# Mutating a minibinder against adenosine deaminase RL5

The target is adenosine deaminase RL5.

Target sequence: MIELEKLDFAKSVEGVEAFSTTRGQVDGRNAYSGVNLCDYVGDDALRVLDARLTLAMQLGVDLDDLVMPRQTHSCRVAVIDERFRALDIDEQEAALEGVDALVTRLQGIVIGVNTADCVPIVLVDSQAGIVAVSHAGWRGTVGRIAKAVVEEMCRQGATVDRIQAAMGPSICQDCFEVGDEVVEAFKKAHFNLNDIVVRNPATGKAHIDLRAANRAVLVAAGVPAANIVESQHCSRCEHTSFFSARRLGINSGRTFTGIYRK

Starting binder sequence: DIDEEYERLLDIIERAFSYVAERTGIGFDTANLFERLERMSFDEIQALLDEYEDHLSSRAQHNLRRLLAALEEEDRRRR

Predicted starting complex, target first:
Amino acid sequence: MIELEKLDFAKSVEGVEAFSTTRGQVDGRNAYSGVNLCDYVGDDALRVLDARLTLAMQLGVDLDDLVMPRQTHSCRVAVIDERFRALDIDEQEAALEGVDALVTRLQGIVIGVNTADCVPIVLVDSQAGIVAVSHAGWRGTVGRIAKAVVEEMCRQGATVDRIQAAMGPSICQDCFEVGDEVVEAFKKAHFNLNDIVVRNPATGKAHIDLRAANRAVLVAAGVPAANIVESQHCSRCEHTSFFSARRLGINSGRTFTGIYRK
Amino acid sequence: DIDEEYERLLDIIERAFSYVAERTGIGFDTANLFERLERMSFDEIQALLDEYEDHLSSRAQHNLRRLLAALEEEDRRRR
């Protein structure tokens, strides 16, 4: 059994489950140890398949019903619908290449993203029957992938006032030290730096609050502020429970954050 | 341990097949399936899985073939 961190929305949502995986049991010498579903970060393919099968069995879905993209820190959003499901495996893989967010109206389909420090965001409009998930690293945040996801949900029939969003485990501001070129990217994209940037006086280095930045994107897109819940877990501080590329290196596992309609 | 890796692969294959049989109701006998798979050659395992291939989704077939390829490789190593 995989230990899951339940993601709760601000208001109860019936018939929808959202979660992040935990690493479970870890070997401190192995940066992939624990539960890893990401098959493009250097982990053993059999370990990844075993973890995916275990999760599918636990959730009562098929392996085909676990859908996740090959993320490239883009702002691309894919819709998982019956046309996608009819594609052969190579066509499905091509459709998921370079995608960093997914939207679906289908029941029984778990959509998710893989992260190690980047912000995973799950979204729902329960009345419209639409769920979504987004991967927001700093590049996707600057590019406003969270706005792109909200827009796609609305194209699929969601009403922005009803959308609820929850963020999964991700790097906190204290841990997310960045170079000035990242701060400049946020400035050029017209983020309010006073709201999201602090500087460590000892190092002179900037620290960015990616959760606050993504909250600002969601609010600007029309999602009510009261409908947005942030994670209380820092992936770097809690790297024994959630993967952190900052702590473990780029050659490490990923936390899977998923949502599905029952 | 070479035998441990082979047995780990068999365990994964057994669990995947038992799960598919349960969900599809195909009437596949899962009794003692792990022990039965242990007694089969690689060719017998492949023939068994080929018999039920049409009951698997396209992605399940793809994943099963990857497991079988890994099993074949481990079988060669332990001989």
């Amino acid at each position: 059994m995989i230990e899951l961190e339940k993601l709760d929305f601000a208001k109860s949502v019936e018939g929808v489950e959202a979660f992040s995986t935990t690493r479970g049991q870890v070997d401190g010498r192995n940066a992939y140890s624990g539960v890893n579903l990401c098959d493009y970060v250097g982990d053993d393919a059999l370990r990844v398949l075993d973890a995916r099968l275990t999760l599918a069995m636990q959730l009562g879905v098929d392996l085909d019903d676990l859908v996740m993209p090959r993320q490239t820190h883009s702002c691309r959003v894919a819709v998982i619908d019956e046309r996608f499901r009819a594609l052969d495996i190579d066509e499905q893989e091509a459709a998921l290449e370079g995608v960093d967010a997914l939207v679906t109206r289908l029941q029984g389909i778990v959509i998710g993203v893989n992260t190690a420090d980047c912000v995973p965001i799950v979204l729902v409009d329960s009345q419209a029957g639409i769920v979504a998930v987004s991967h927001a690293g700093w590049r996707g945040t600057v590019g406003r992938i969270a706005k792109a996801v909200v827009e796609e949900m609305c194209r699929q029939g969601a009403t922005v006032d009803r959308i609820q969003a929850a963020m999964g485990p991700s790097i906190c501001q204290d841990c997310f030290e960045v170079g000035d070129e990242v701060v400049e990217a946020f400035k050029k994209a017209h983020f309010n730096l006073n709201d999201i940037v602090v500087r460590n006086p000892a190092t002179g280095k900037a620290h960015i609050d990616l959760r606050a930045a993504n909250r600002a994107v969601l609010v600007a897109a029309g999602v009510p502020a009261a409908n947005i819940v942030e994670s209380q877990h820092c992936s770097r501080c809690e790297h024994t429970s959630f993967f952190s590329a900052r702590r473990l290196g780029i050659n490490s596992g990923r936390t899977f954050t998923g949502i599905y309609r029952k | 341990d070479i035998d441990e890796e082979y047995e780990r692969l068999l365990d994964i294959i057994e669990r995947a097949f038992s799960y598919v049989a349960e969900r599809t109701g195909i009437g596949f006998d899962t009794a003692n399936l792990f022990e039965r798979l242990e007694r089969m050659s690689f060719d017998e395992i492949q023939a068994l899985l080929d018999e039920y291939e049409d009951h698997l989704s396209s992605r399940a077939q793809h994943n099963l073939r990857r497991l079988l390829a890994a099993l074949e490789e481990e079988d060669r190593r332990r001989r």

All structures here, and all effects of mutations on binding, are computed rather than measured.

## 1. S57A

Binder residue S57 sits in a loop and hydrogen bonds to target D64. Replacing it with alanine is predicted to improve binding, and this mutant becomes the reference, the design against which new mutants are compared.

A57 rests against target L63 and D64, while neighboring binder S58 now hydrogen bonds to D64 through both backbone and side chain. Removing the hydroxyl may let the loop settle so that its neighbor takes over the polar role.

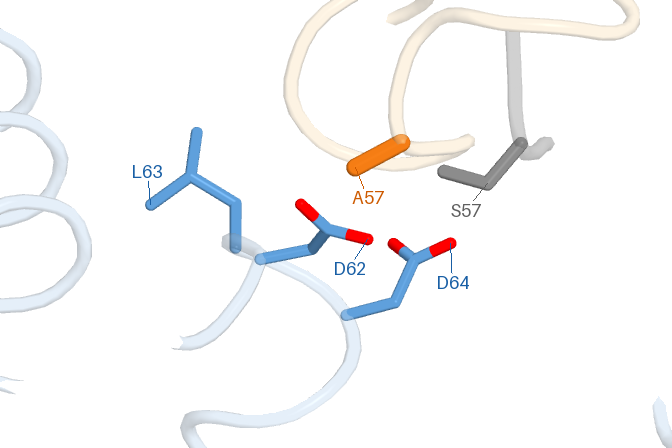
S57A beside target D62, L63 and D64, with the old side chain in gray, the new one in orange and target residues in blue. Throughout, dashed lines are the polar contacts of just the one model drawn; only those that persist from model to model count as bonds in the text.

## 2. R23A

On binder helix 1, R23 forms a salt bridge with target D62, hydrogen bonds to the backbone of G60 and lies against V61 and D62. With alanine here, the modelled interaction gets much weaker.

A23 makes no lasting contact with the target. A methyl group probably lacks both the reach and the charge to engage this target loop. The reference keeps R23.

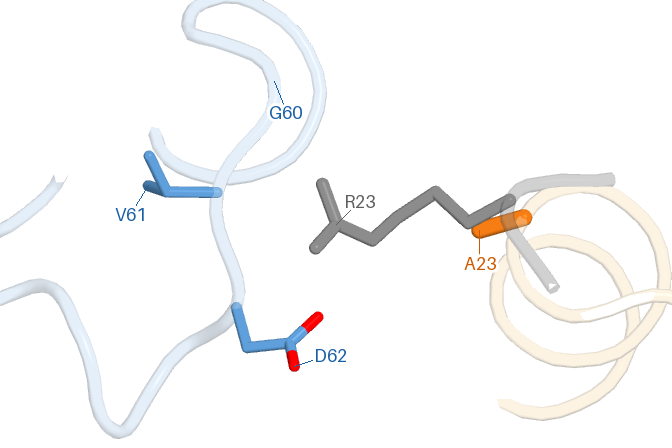
R23A with target G60, V61 and D62.

## 3. A16F

Binder A16, in helix 1, only grazes target L53. Enlarging it to phenylalanine is computed to be strongly unfavorable, so alanine stays.

The ring does settle against L53, and binder R15 and Y19 pick up contacts. However, Y19 loses its hydrogen bond to the backbone of target V61, and binder L9 separates from target L46. The added bulk seems to shift the helix, so new contacts come at the expense of established ones.

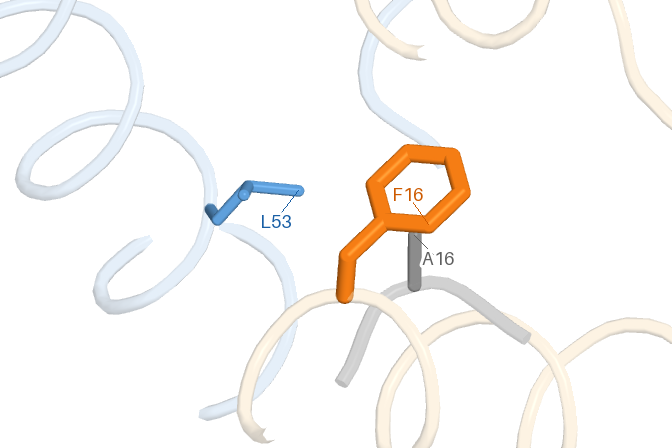
A16F next to target L53.

## 4. R23S

This mutant puts serine in place of binder R23, the helix 1 residue that engages target G60, V61 and D62. The mutation is predicted to impair binding and is dropped.

Like alanine, serine finds no stable partner on the target. A small polar group is apparently no substitute for a long, positively charged one.

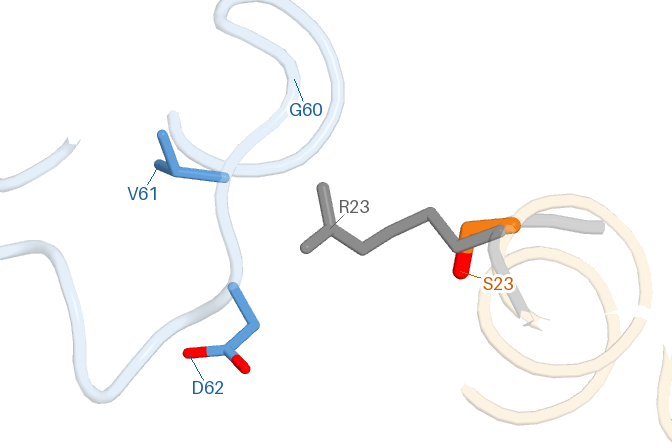
R23S with target G60, V61 and D62.

## 5. R8Y, A57I and R59F

Three binder residues change together. R8 in helix 1 brushes target R47, and loop residue A57 touches target L63 and D64. R59 in helix 4 contacts target L63 and I89, makes a backbone hydrogen bond with D64, hydrogen bonds to Q92 and forms a salt bridge with E93.

The combination is computed to be highly unfavorable, and the reference stands. The binder can no longer be placed reliably on the target, so its new contacts are unknown. Crowding near target D64 is plausible, but no single mutation can be blamed.

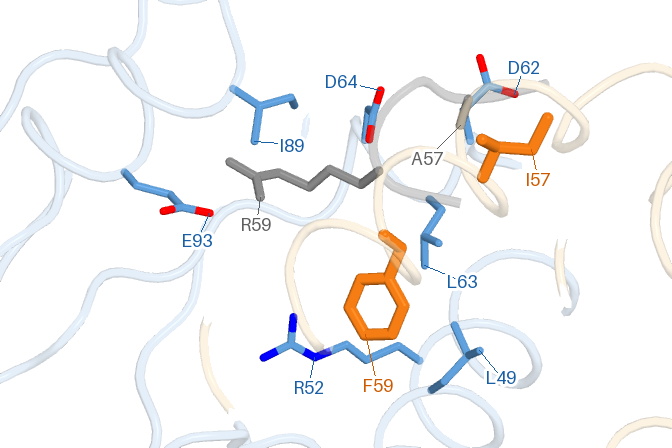
R59F and A57I among target L49, R52, D62, L63, D64, I89 and E93.

## 6. S58R

At the start of binder helix 4, S58 touches target I89 and hydrogen bonds to D64 through backbone and side chain. The modelled interaction gets stronger with arginine, and S58R joins S57A in the reference.

R58 keeps the backbone bond, forms a salt bridge with target D64 and hydrogen bonds to the backbones of target R85 and L87. The likely advantage is a side chain long enough to reach a second stretch of the target.

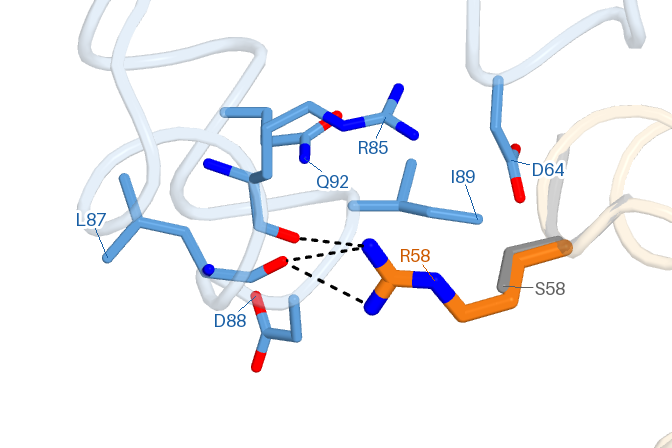
S58R with target D64, R85, L87, D88, I89 and Q92.

## 7. R58K

Lysine now replaces binder R58, which links target D64 with R85 and L87. Predicted binding is essentially unchanged, and the reference retains arginine.

K58 preserves the hydrogen bonds and lies against target D64 and I89, though without the salt bridge. Elsewhere, binder R8 gains contact with target L46. This suggests that reaching the target backbone with a long, positive donor matters more than pairing charges with D64.

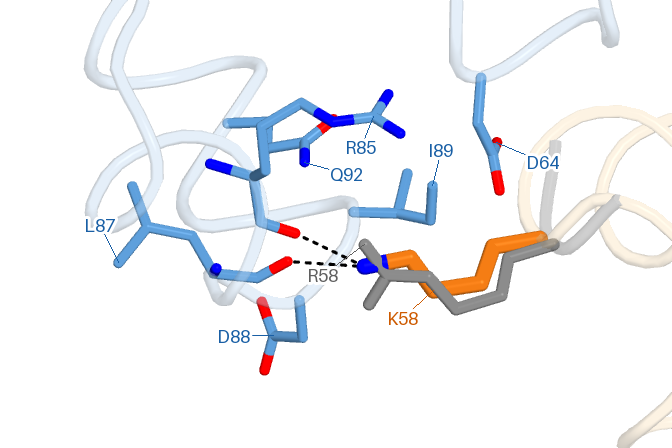
R58K with target D64, R85, L87, D88, I89 and Q92.

## 8. L67V

Binder L67, in helix 4, nestles against target L46 and L49. Shortening it to valine is predicted to impair binding severely, so leucine remains.

The mutant has no dependable bound arrangement whose contacts could be examined. Valine is shorter and less suited to helices than leucine, so it may fail to cover this hydrophobic patch or may unsettle helix 4.

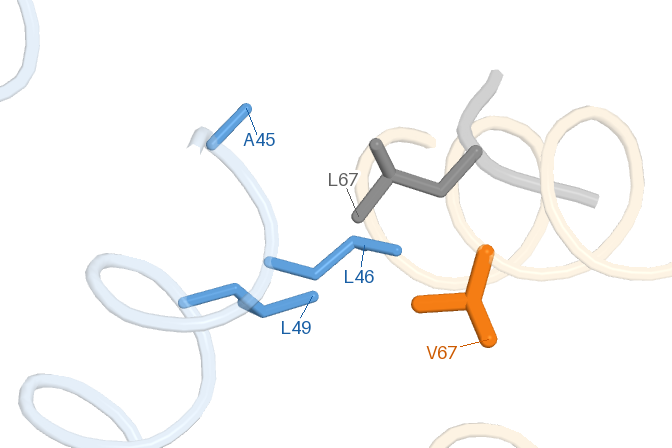
L67V near target A45, L46 and L49.

## 9. E5S

In binder helix 1, E5 touches target L46 and places its negative charge near target D44. Serine at this position is computed to be favorable, and the mutation enters the reference.

S5 makes only glancing contact with L46, while binder R8 now rests against that leucine. Relief of repulsion between the two acidic side chains is the likely benefit, a reminder that a mutation can help by removing something.

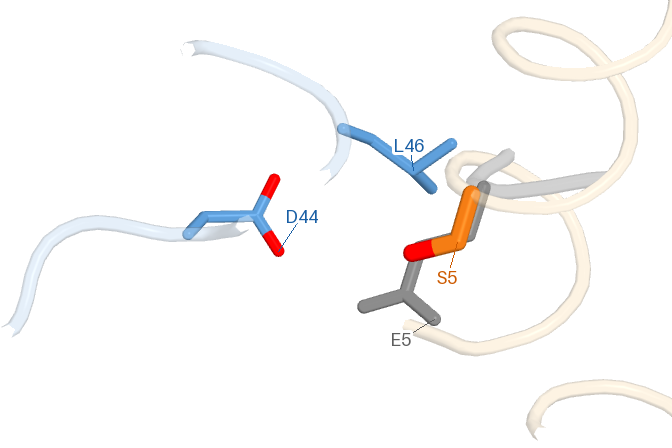
E5S beside target D44 and L46.

## 10. Y19A

The ring of binder Y19, in helix 1, lies against target M57 and V61, and the residue also hydrogen bonds to the V61 backbone. When it is cut back to alanine, the modelled interaction gets weaker.

A19 scarcely reaches M57. Other contacts disappear too, including the hydrogen bond from binder R23 to target G60. Tyrosine probably both covers hydrophobic surface and steadies its neighbors, and the reference keeps it.

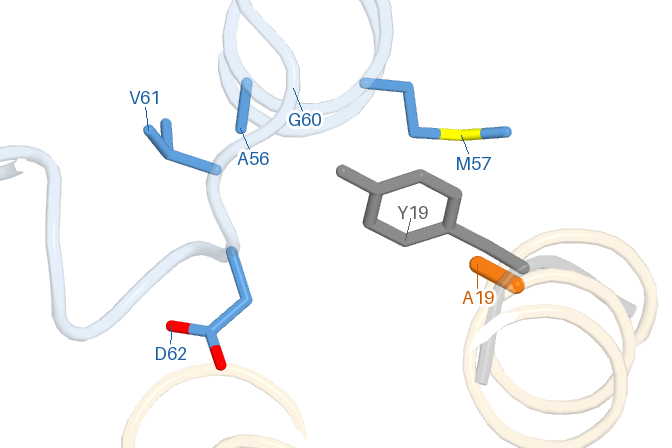
Y19A with target A56, M57, G60, V61 and D62.

## 11. T24R, L56F and R59Q

Binder T24 in helix 1 and L56 in the loop have no persistent target contacts, whereas R59 in helix 4 engages target L63, D64, I89, Q92 and E93. Together, the three mutations are predicted to impair binding, and none is carried forward.

R24 gains a salt bridge with target D62, and F56 still finds no partner. Q59 stays against target L63, D64 and I89 but loses Q92 and E93. That loss could matter, although this mutant alone cannot separate the three effects.

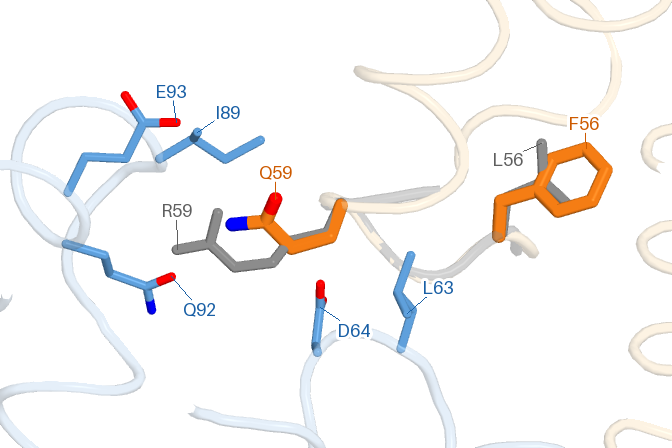
R59Q and L56F with target L63, D64, I89, Q92 and E93.

## 12. R59Q

Here glutamine alone replaces binder R59, whose partners include target Q92 and E93. The mutation is computed to be roughly neutral, leaving the reference as it is.

Q59 touches target L63 and D64 and keeps the backbone hydrogen bond, but gives up I89, Q92 and E93. Those contacts therefore appear dispensable. The previous mutant's setback more likely came from T24R, L56F or the combination, for reasons the contacts do not reveal.

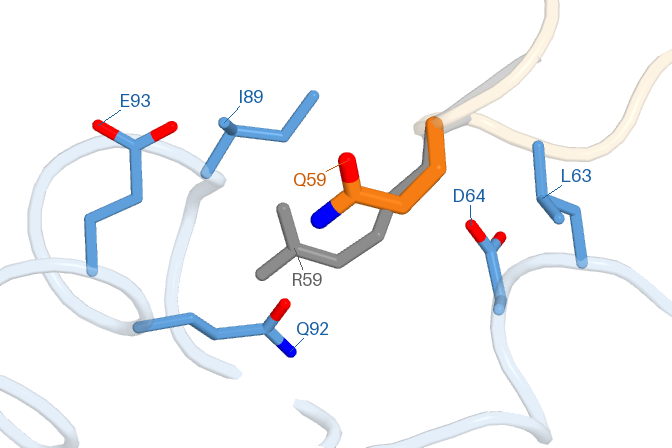
R59Q with target L63, D64, I89, Q92 and E93.

## 13. R15L

From binder helix 1, R15 forms a salt bridge with target D50 and a hydrogen bond with T54. Leucine here is computed to be unfavorable and is not adopted.

L15 instead leans on target L53 and M57, and binder helix 4 loses contacts with target A45 and E93. The new hydrophobic contact apparently does not repay the lost polar interactions.

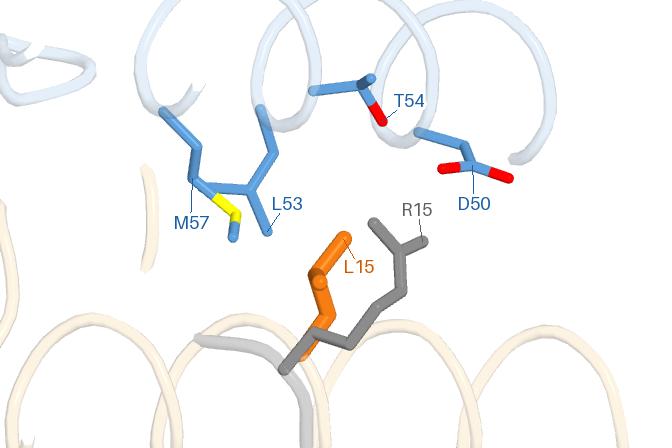
R15L with target D50, L53, T54 and M57.

## 14. R8M, T24N and L64I

In the reference, binder R8 touches target L46 and forms a salt bridge with D50. Binder T24, also in helix 1, has no regular target partner, and binder L64 in helix 4 contacts target L49. With all three mutations, the modelled interaction gets stronger, and this mutant becomes the reference.

M8 lies along target L46, R47 and D50, N24 remains unengaged, and I64 only skims L49. Binder R15 and R58 gain contact with target L53 and I89, respectively, although R58 loses its salt bridge and binder D11 approaches the similarly charged target D50. Methionine's flexible, nonpolar chain may fit the target helix well, but its contribution is not isolated.

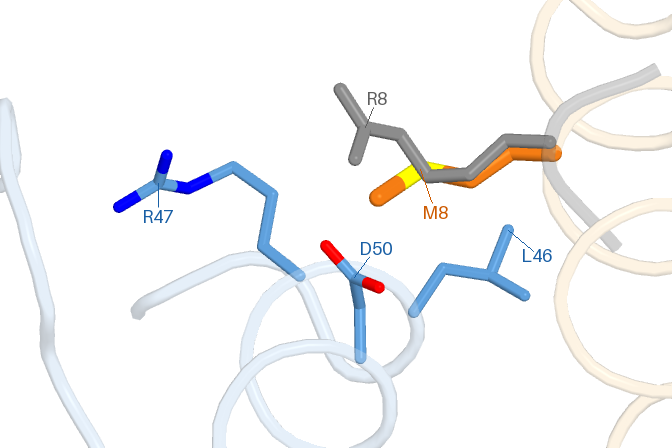
R8M with target L46, R47 and D50.

## The resulting design and what the predictions favor

The best design overall is mutant 14, which carries E5S, R8M, T24N, S57A, S58R and L64I. It is predicted to bind far better than the starting binder, and its interface is modelled with confidence.

Final binder sequence: DIDESYEMLLDIIERAFSYVAERNGIGFDTANLFERLERMSFDEIQALLDEYEDHLARRAQHNIRRLLAALEEEDRRRR

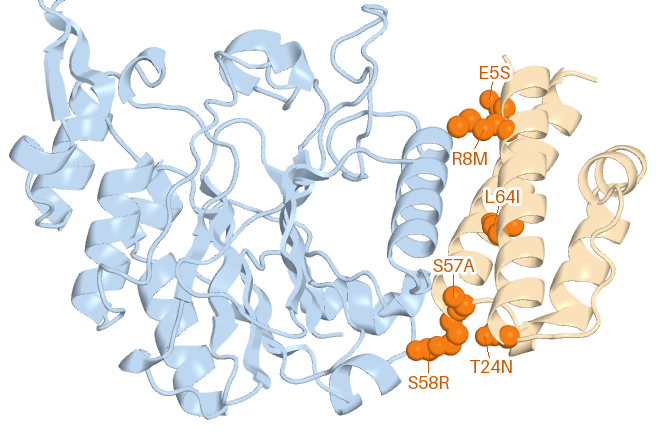
The whole final complex, with the target in pale blue, the binder in pale orange and side chains that differ from the start as orange spheres.

The predictions favor a binder that engages this target through helices 1 and 4. On helix 1, they favor arginine at position 15 for target D50 and T54, tyrosine at 19 for target M57 and V61, and arginine at 23 for the target loop from G60 to D62. Around helix 4, they favor a small alanine at 57, arginine or lysine at 58 to reach the backbones of target R85 and L87, and leucine at 67 against target L46 and L49. Binder position 59 accepts arginine or glutamine, both of which keep the backbone bond to target D64.

The same predictions argue against an acidic residue at binder position 5 near target D44, a bulky ring at 16, shorter side chains at 15, 19, 23 or 67, and the combination of R8Y, A57I and R59F.